The nanobody in this study covered a patch of strands and loops on a YokE-like PH domain-containing protein. The patch was largely hydrophobic, built from aromatic rings, prolines, methionines and isoleucines, with a few charged side chains among them. All structures and effects on binding described here came from a prediction model, and none was measured in a laboratory.

Target sequence: MGQFRKISSEELFPTEQLGPEIEGTVLFPTPNGMSELQGAYIATSERLFMNVDMGERVYERVVGMHEINGVASEEDTLTITFDIGPIKMVNLNIEDLRVFTDFLQSYIK

Starting nanobody: QVQLVETGGGLVQPGGSLRLSCTASGFTFSDYIMTWYRQAPGKQRELVAVIFEDGVTTNYTDSVRGRFTISRDNTKNMVYLQMNSLKPEDTAVYYCNVFPSTSWGQGTQVTVSS

Here is the predicted structure of the unmutated complex.
Amino acid sequence: MGQFRKISSEELFPTEQLGPEIEGTVLFPTPNGMSELQGAYIATSERLFMNVDMGERVYERVVGMHEINGVASEEDTLTITFDIGPIKMVNLNIEDLRVFTDFLQSYIK
Amino acid sequence: QVQLVETGGGLVQPGGSLRLSCTASGFTFSDYIMTWYRQAPGKQRELVAVIFEDGVTTNYTDSVRGRFTISRDNTKNMVYLQMNSLKPEDTAVYYCNVFPSTSWGQGTQVTVSS
Repeated sequence: MGQFRKISSEELFPTEQLGPEIEGTVLFPTPNGMSELQGAYIATSERLFMNVDMGERVYERVVGMHEINGVASEEDTLTITFDIGPIKMVNLNIEDLRVFTDFLQSYIK
Repeated sequence: QVQLVETGGGLVQPGGSLRLSCTASGFTFSDYIMTWYRQAPGKQRELVAVIFEDGVTTNYTDSVRGRFTISRDNTKNMVYLQMNSLKPEDTAVYYCNVFPSTSWGQGTQVTVSS
């Protein structure tokens, strides 16, 4: 079974287009402190699905494109900036990073 | 902007209890994971407890598990830390925070000494 769930067409809004996915390493609060966990982000024309593998469960957060203040890439690092702070994903495939970043930049403000 | 105000600290004897409170503003409180950290003199700030948006999913560092309880009230934008069976090694400044913010409040001092 894949590490993370897929988005089904039934979950999309009628005008929403499914976009790229990206997998990498994220910092996430755990009982042992801020830990590096595996994550996967899925973008659509309207939303960003952020998933973190916590072992026995996957934590999912869904935000609208309007909640994203910025997106940047550097080397193998993606940074997505929200009002309350930045989130980083590292150890990314460079081609996937370029595709994902370009997609986000097309749909965020 | 994120604002976090911690209260409820104080001086307590070993074995005693304290309840810390955190008032949060500047963000949609119910949408985010809330945390408590502590920093003892000369040490790095360490994560103590985590509570997810659902108010049910929680995690604790091993040294406080079974003694500390994190909770939240999404209608009041409050997060709490009930600390029971306090030990001298719990002495620290305690901070709440919202993941992934790097903005910190002033914290509240907890001192456990006989």

Residues are numbered sequentially along each chain, without an antibody numbering scheme. At the start, the binder's CDR1 loop reached the target's Phe28, Tyr59, Arg61 and Ile84, while CDR2 lay against Phe28, Pro29, Pro31, Met54 and Tyr59. CDR3 spanned the target from Phe28, Pro29 and Met34 to Ile84 and Ile87. A script chose the edits, and each trial was built on and compared with the incumbent, the best design so far. Edits always refer to binder residues.

## Trial 1: positions 33 and 59

Ile33→Thr in CDR1 and Asn59→Gln in CDR2 were together predicted to be very damaging. Ile33 had packed against the target's Phe28 and Tyr59, and Asn59 against its Pro31. The edited binder could not be placed with confidence, so there were no reliable new contacts to read, and neither edit could be singled out.

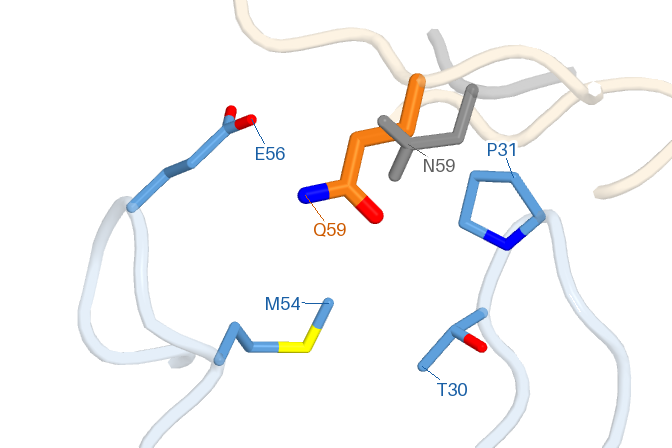
Asn59→Gln near the target's Thr30, Pro31, Met54 and Glu56, with the old side chain gray, the new one orange and target residues blue. Throughout, dashed lines are the polar contacts of just the one model drawn; only those that persist from model to model count as bonds in the text.

## Trial 2: position 101

With Ser101→Ile in CDR3, the modelled interface deteriorated sharply. Serine had rested against the target's Ile84, seemingly a natural partner for a hydrophobic side chain. Yet the prediction no longer settled on a convincing binding mode, perhaps because a bulky, branched residue suited this short loop poorly.

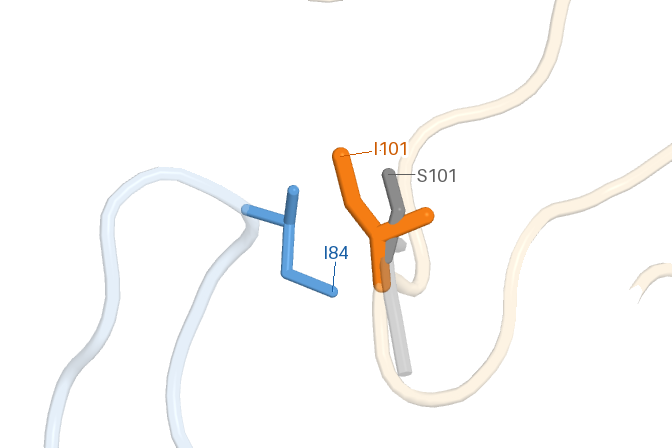
Ser101→Ile beside the target's Ile84.

## Trial 3: position 31

Asp31→Glu in CDR1 was predicted to be tolerated, with essentially no change. The backbone hydrogen bond to the target's Arg61 remained, and the longer side chain added a salt bridge to it. Exposed ion pairs compete with water and often yield little, which may explain why the starting design stayed the incumbent.

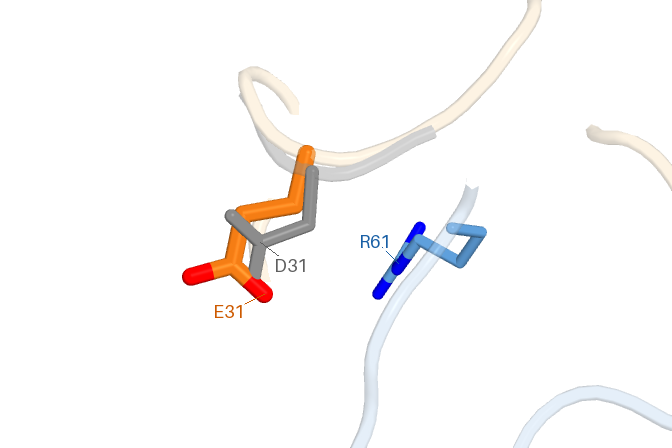
Asp31→Glu beside the target's Arg61.

## Trial 4: positions 32 and 57

Tyr32→Trp in CDR1, combined with Thr57→Glu in CDR2, was expected to help. Tryptophan kept tyrosine's packing against the target's Arg61 and Ile84, and its broader ring also reached Phe82. Threonine had only grazed the target's Arg57, whereas glutamate formed a salt bridge with it.

Either change could have supplied the gain, and both were carried forward in the new incumbent. The binder's Asp31 now also sat near a like charge, the target's Glu67.

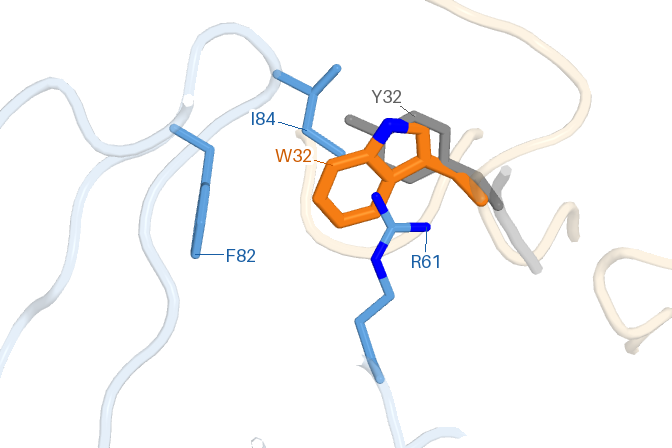
Tyr32→Trp with the target's Arg61, Phe82 and Ile84.

## Trial 5: position 101

The binder carrying Ser101→Val was predicted to bind worse. In this incumbent, serine made only glancing contact with the target's Ile84. Valine packed against it, and the binder's Phe99 also reached the target's Leu27, so the contacts did not explain the loss. Taken with the isoleucine trial, it suggested a dislike of branched hydrophobic residues here.

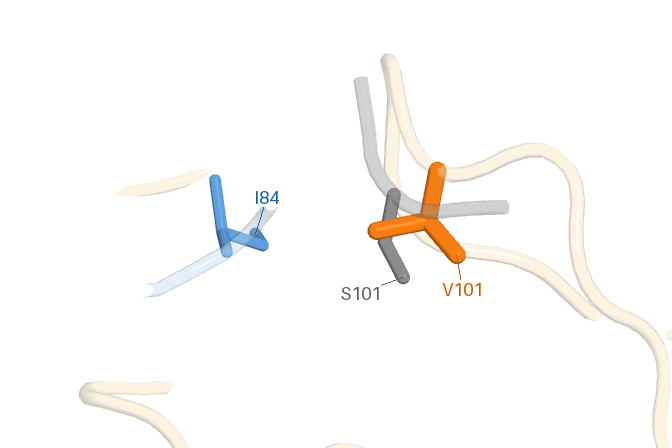
Ser101→Val beside the target's Ile84.

## Trial 6: positions 31 and 52

Asp31→His in CDR1 and Phe52→Arg in CDR2 made the modelled interface deteriorate badly. Histidine gave up aspartate's backbone hydrogen bond and the salt bridge it had by then with the target's Arg61, but hydrogen-bonded to Glu67. Phe52 had nestled among the target's Phe28, Met54 and Tyr59. Arginine kept only Tyr59 and brought a positive charge near the target's Arg57.

Lost packing and repulsion were plausible causes, though the edits were not separated. New hydrogen bonds from the binder's Thr28 and Trp32 to the target's Asp83 did not compensate.

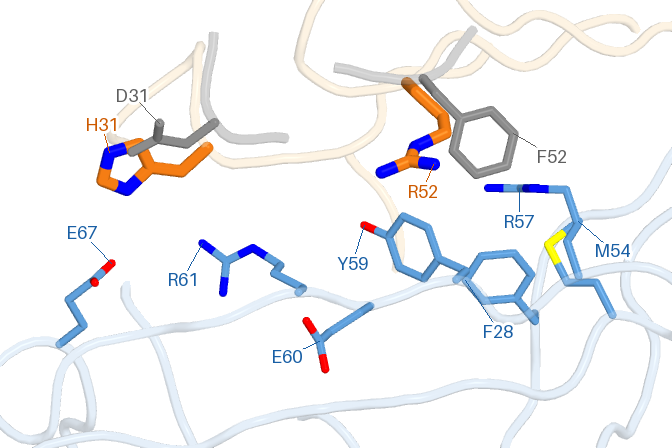
Phe52→Arg and Asp31→His among the target's Phe28, Met54, Arg57, Tyr59, Arg61 and Glu67.

## Trial 7: position 59

Asn59→Ile in CDR2 was predicted to be advantageous. Asparagine had touched the target's Pro31, and isoleucine covered both Thr30 and Pro31. The binder's Val98 also regained contact with the target's Ile84. A proline ring offers nothing for an amide to hydrogen-bond with, so a compact hydrocarbon probably matched this loop better. This design became the incumbent.

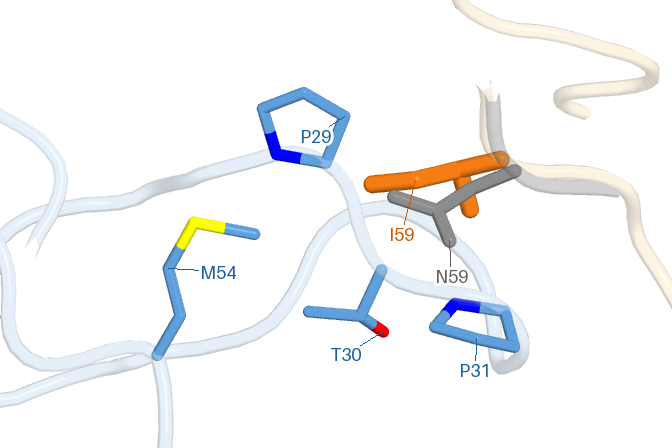
Asn59→Ile with the target's Pro29, Thr30, Pro31 and Met54.

## Trial 8: position 33

Ile33→Pro in CDR1 was expected to hurt. Isoleucine had lain against the target's Phe28 and Tyr59, but proline merely brushed Tyr59, and the binder's Phe52 lost the target's Met54. Hydrogen bonds from the binder's Thr28 and Trp32 to the target's Asp83 appeared again, apparently too little to offset the thinner hydrophobic packing.

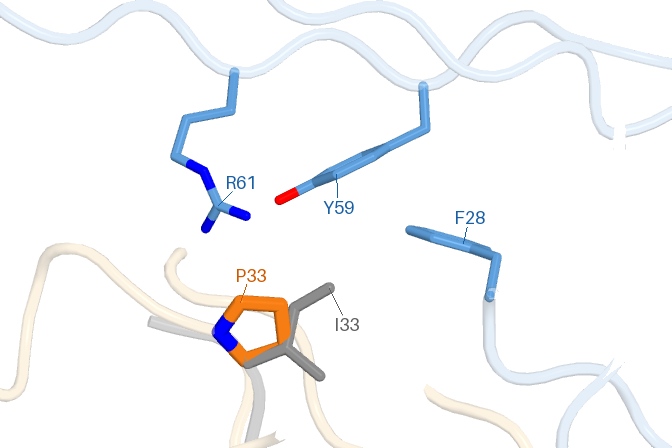
Ile33→Pro near the target's Phe28, Tyr59 and Arg61.

## Trial 9: position 52

After Phe52→Tyr in CDR2, the binder was predicted to bind far worse. Tyrosine still touched the target's Met54 and Tyr59 but no longer its Phe28. The edit added only a hydroxyl group, which suggested a snug, nonpolar site where extra length or polarity displaced the ring.

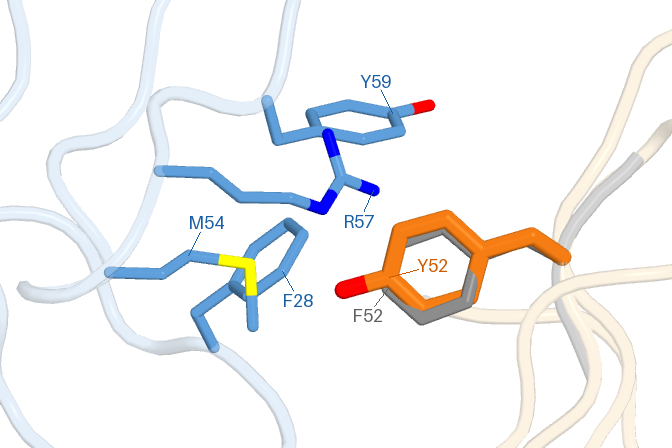
Phe52→Tyr with the target's Phe28, Met54, Arg57 and Tyr59.

## Trial 10: positions 53 and 99

The pairing of Glu53→Asp in CDR2 with Phe99→Ile in CDR3 was predicted to be damaging. Aspartate preserved the hydrogen bond to the target's Tyr59 but lost the packing that the longer glutamate had provided. Isoleucine held on to the target's Phe28 and Pro29 while losing Met34. Both side chains had shrunk, and either could have been responsible.

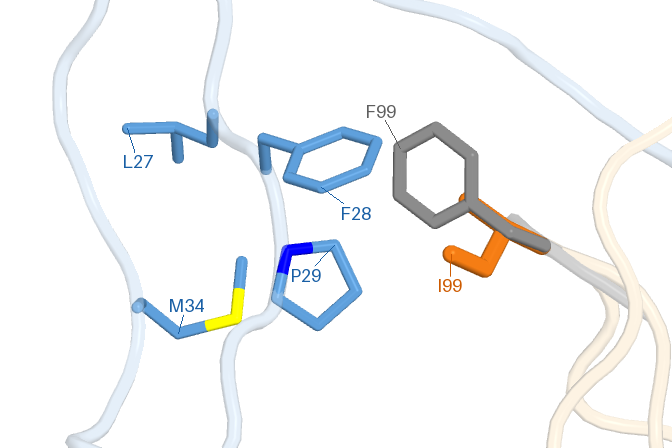
Phe99→Ile with the target's Leu27, Phe28, Pro29 and Met34.

## Trial 11: position 59

The modelled interface deteriorated with Ile59→Tyr in CDR2. The ring kept the target's Pro31 but traded Thr30 for Met54, and the binder's Val98 slipped away from the target's Ile84. The benefit of isoleucine therefore seemed to depend on its shape, since a larger side chain did not reproduce it.

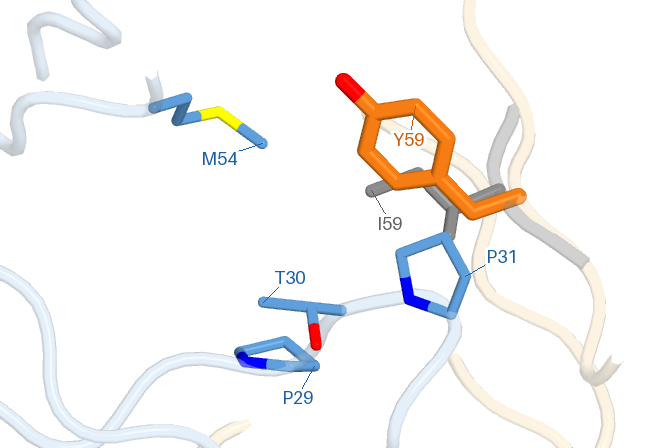
Ile59→Tyr with the target's Pro29, Thr30, Pro31 and Met54.

## Trial 12: position 99

With Phe99→Trp in CDR3, the binder was predicted to bind worse. Tryptophan retained the target's Phe28 and Pro29 and hydrogen-bonded to the backbone of Leu27. It lost the target's Met34, which the binder's framework Tyr37 picked up instead. The larger ring may have fitted less well despite its new hydrogen bond.

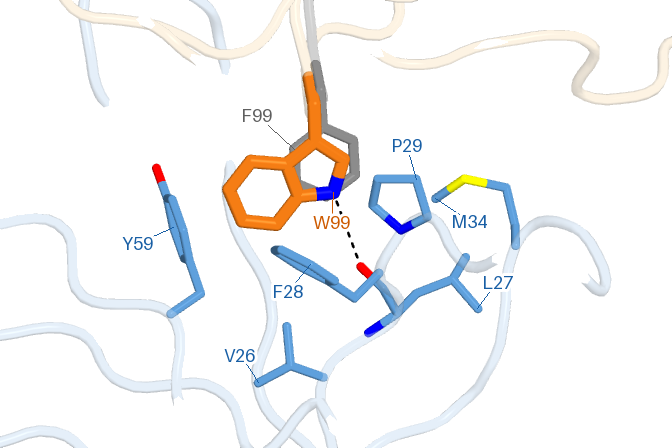
Phe99→Trp among the target's Val26, Leu27, Phe28, Pro29, Met34 and Tyr59.

## Trial 13: position 52

Phe52→Pro in CDR2 was expected to hurt severely. Where phenylalanine had engaged the target's Phe28, Met54 and Tyr59, proline made no lasting contact. The binder's Glu53 gained a salt bridge to the target's Arg61, which seemed a poor exchange. Like arginine and tyrosine before it, proline failed to reach the target's Phe28.

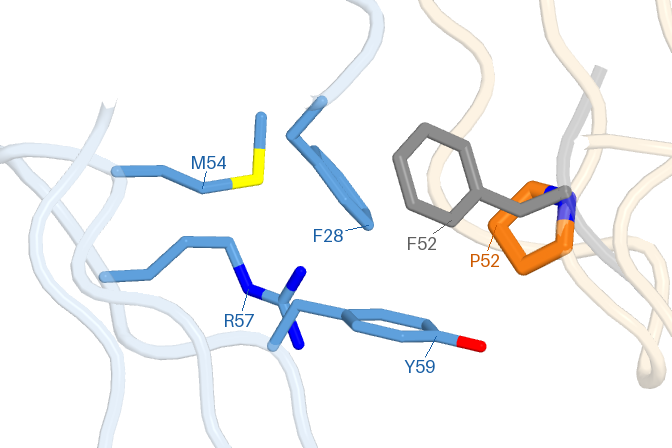
Phe52→Pro near the target's Phe28, Met54, Arg57 and Tyr59.

## Trial 14: position 53

Glu53→Pro in CDR2 was predicted to be damaging. Proline still packed against the target's Tyr59 but could not supply glutamate's hydrogen bond. Contacts shifted elsewhere too: the binder's Leu47 moved from the target's Gly33 toward Thr30 and Pro31, and the binder's Val50 lost the target's Pro29. The missing bond and a stiffer backbone may both have mattered.

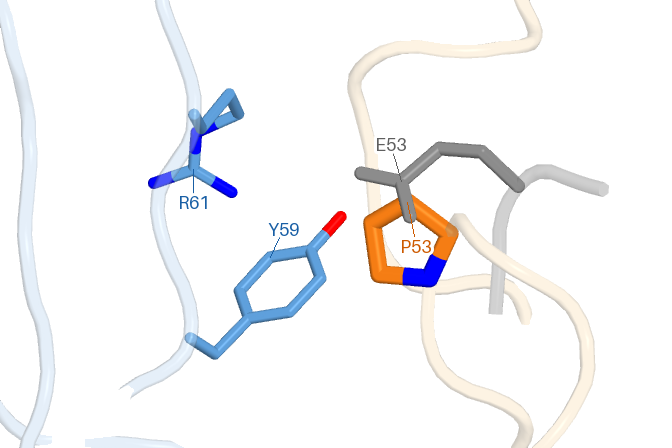
Glu53→Pro near the target's Tyr59 and Arg61.

## Trial 15: position 31

With Asp31→Thr in CDR1, the modelled interface improved. Threonine kept the backbone hydrogen bond to the target's Arg61 and removed the negative charge near its Glu67. The binder's Phe27 now packed against the target's Asp83, and the binder's Thr28 hydrogen-bonded to that same residue. Relief of repulsion was a plausible cause, consistent with the lack of benefit from glutamate earlier. The edit joined the incumbent.

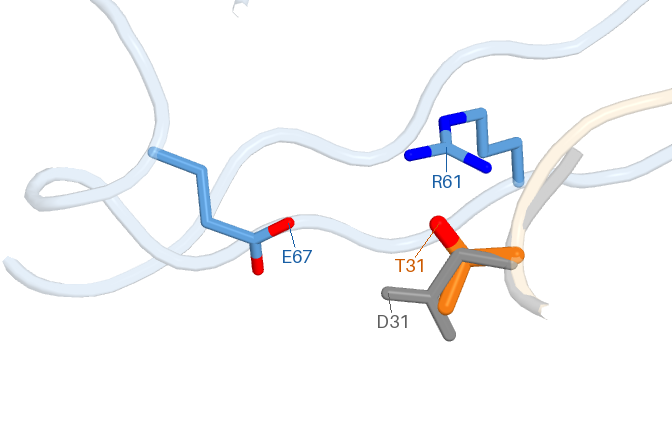
Asp31→Thr with the target's Arg61 and Glu67.

## Trial 16: position 31

Thr31→Gln left predicted binding about the same. Glutamine kept the backbone hydrogen bond and added a side-chain bond to the target's Arg61, while the binder's Pro100 lost the target's Ile84. Being uncharged and retaining the backbone bond appeared to matter more than the exact side chain. Threonine stayed.

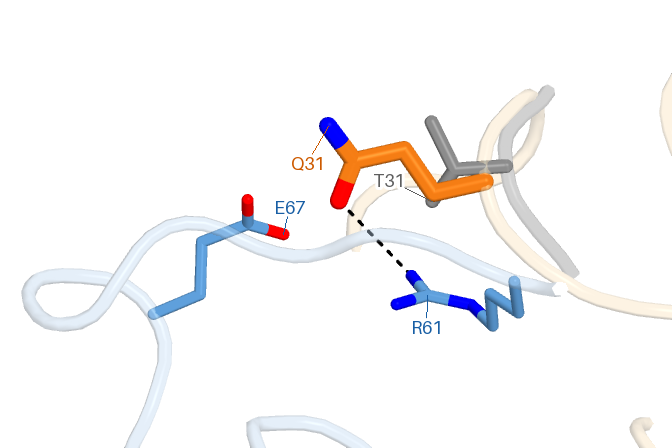
Thr31→Gln with the target's Arg61 and Glu67.

## Trial 17: position 32

Trp32→Phe in CDR1 was predicted to be highly damaging. In the incumbent, tryptophan packed against the target's Arg61, Phe82, Ile84 and Ile87 and hydrogen-bonded to Asp83. Phenylalanine, smaller and lacking a ring nitrogen, kept only Arg61 and Ile84.

The binder's Phe27 and Thr28 also lost the target's Asp83, and a new hydrogen bond from the binder's Ser101 to the backbone of the target's Ile84 did not make up for it. Tryptophan thus appeared to help hold CDR1 against this loop.

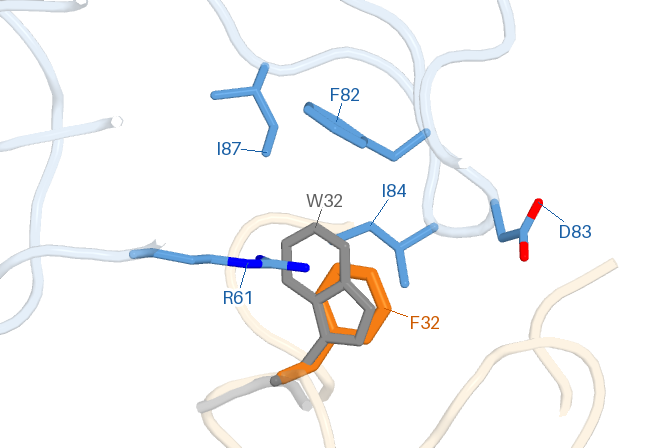
Trp32→Phe among the target's Arg61, Phe82, Asp83, Ile84 and Ile87.

## Trial 18: positions 53 and 99

Glu53→Asp together with Phe99→Trp was expected to hurt. Aspartate again kept the hydrogen bond to the target's Tyr59 without the packing. Tryptophan this time matched phenylalanine's contacts with the target's Leu27, Phe28, Pro29 and Met34, though the binder's Pro100 lost the target's Ile84. Tryptophan had already fared worse alone, so aspartate's share remained uncertain.

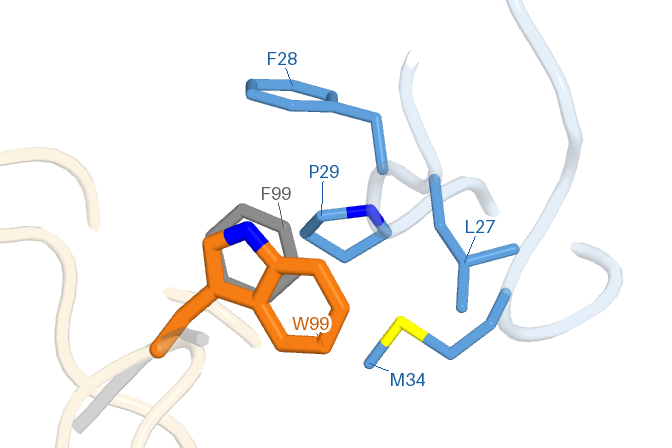
Phe99→Trp with the target's Leu27, Phe28, Pro29 and Met34.

## Trial 19: position 99

Phe99→Leu in CDR3 gave a binder predicted to bind much worse. Leucine still touched the target's Phe28, Pro29 and Met34 but fell short of Leu27, and the binder's Tyr37 lost the target's Met34. With isoleucine and tryptophan also in poorer designs, the site seemed to prefer a flat ring of phenylalanine's size.

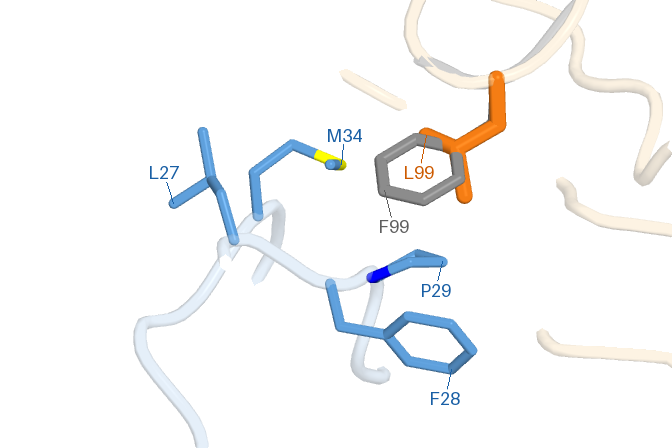
Phe99→Leu with the target's Leu27, Phe28, Pro29 and Met34.

## The final design

The best design was the incumbent from trial 15, carrying Asp31→Thr, Tyr32→Trp, Thr57→Glu and Asn59→Ile. It was predicted to bind far better than the starting nanobody, and its interface was modelled with confidence.

Final sequence: QVQLVETGGGLVQPGGSLRLSCTASGFTFSTWIMTWYRQAPGKQRELVAVIFEDGVETIYTDSVRGRFTISRDNTKNMVYLQMNSLKPEDTAVYYCNVFPSTSWGQGTQVTVSS

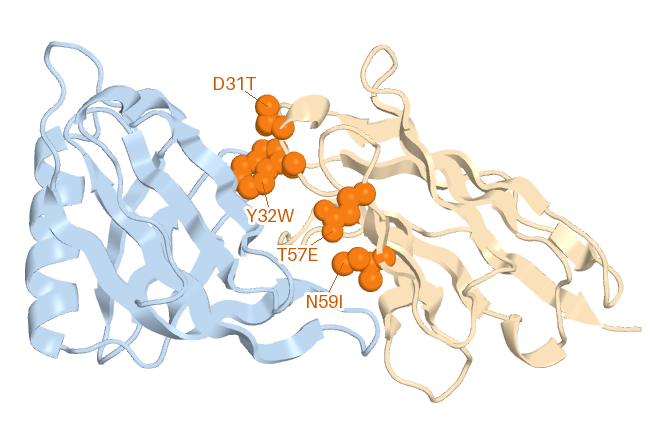
The whole final complex, with the target pale blue, the binder pale orange and the side chains that differ from the start as orange spheres.

## What this target wants

The predictions favored closely fitted hydrophobic side chains around the target's Phe28, supplied by the binder's Ile33, Phe52 and Phe99. Both phenylalanines appeared to need their exact shape. On the target's loop from Phe82 to Ile84, the preferred partner was the binder's Trp32, which combined a broad ring with a hydrogen bond donor. A compact isoleucine at binder position 59 suited the target's Thr30 and Pro31.

Among the polar positions, the predictions favored an uncharged threonine or glutamine at binder position 31, with its backbone bonded to the target's Arg61. Glutamate at binder position 53 both packed against and hydrogen-bonded to the target's Tyr59. The binder's Glu57 complemented the target's Arg57, although its contribution was never isolated.

The modelled results argued against proline at binder positions 33, 52 and 53, branched hydrophobic residues in place of Ser101, and negative charge near the target's Glu67. They also warned against trading well-fitted packing for an extra hydrogen bond or salt bridge, an exchange that repeatedly left the design predicted to bind worse.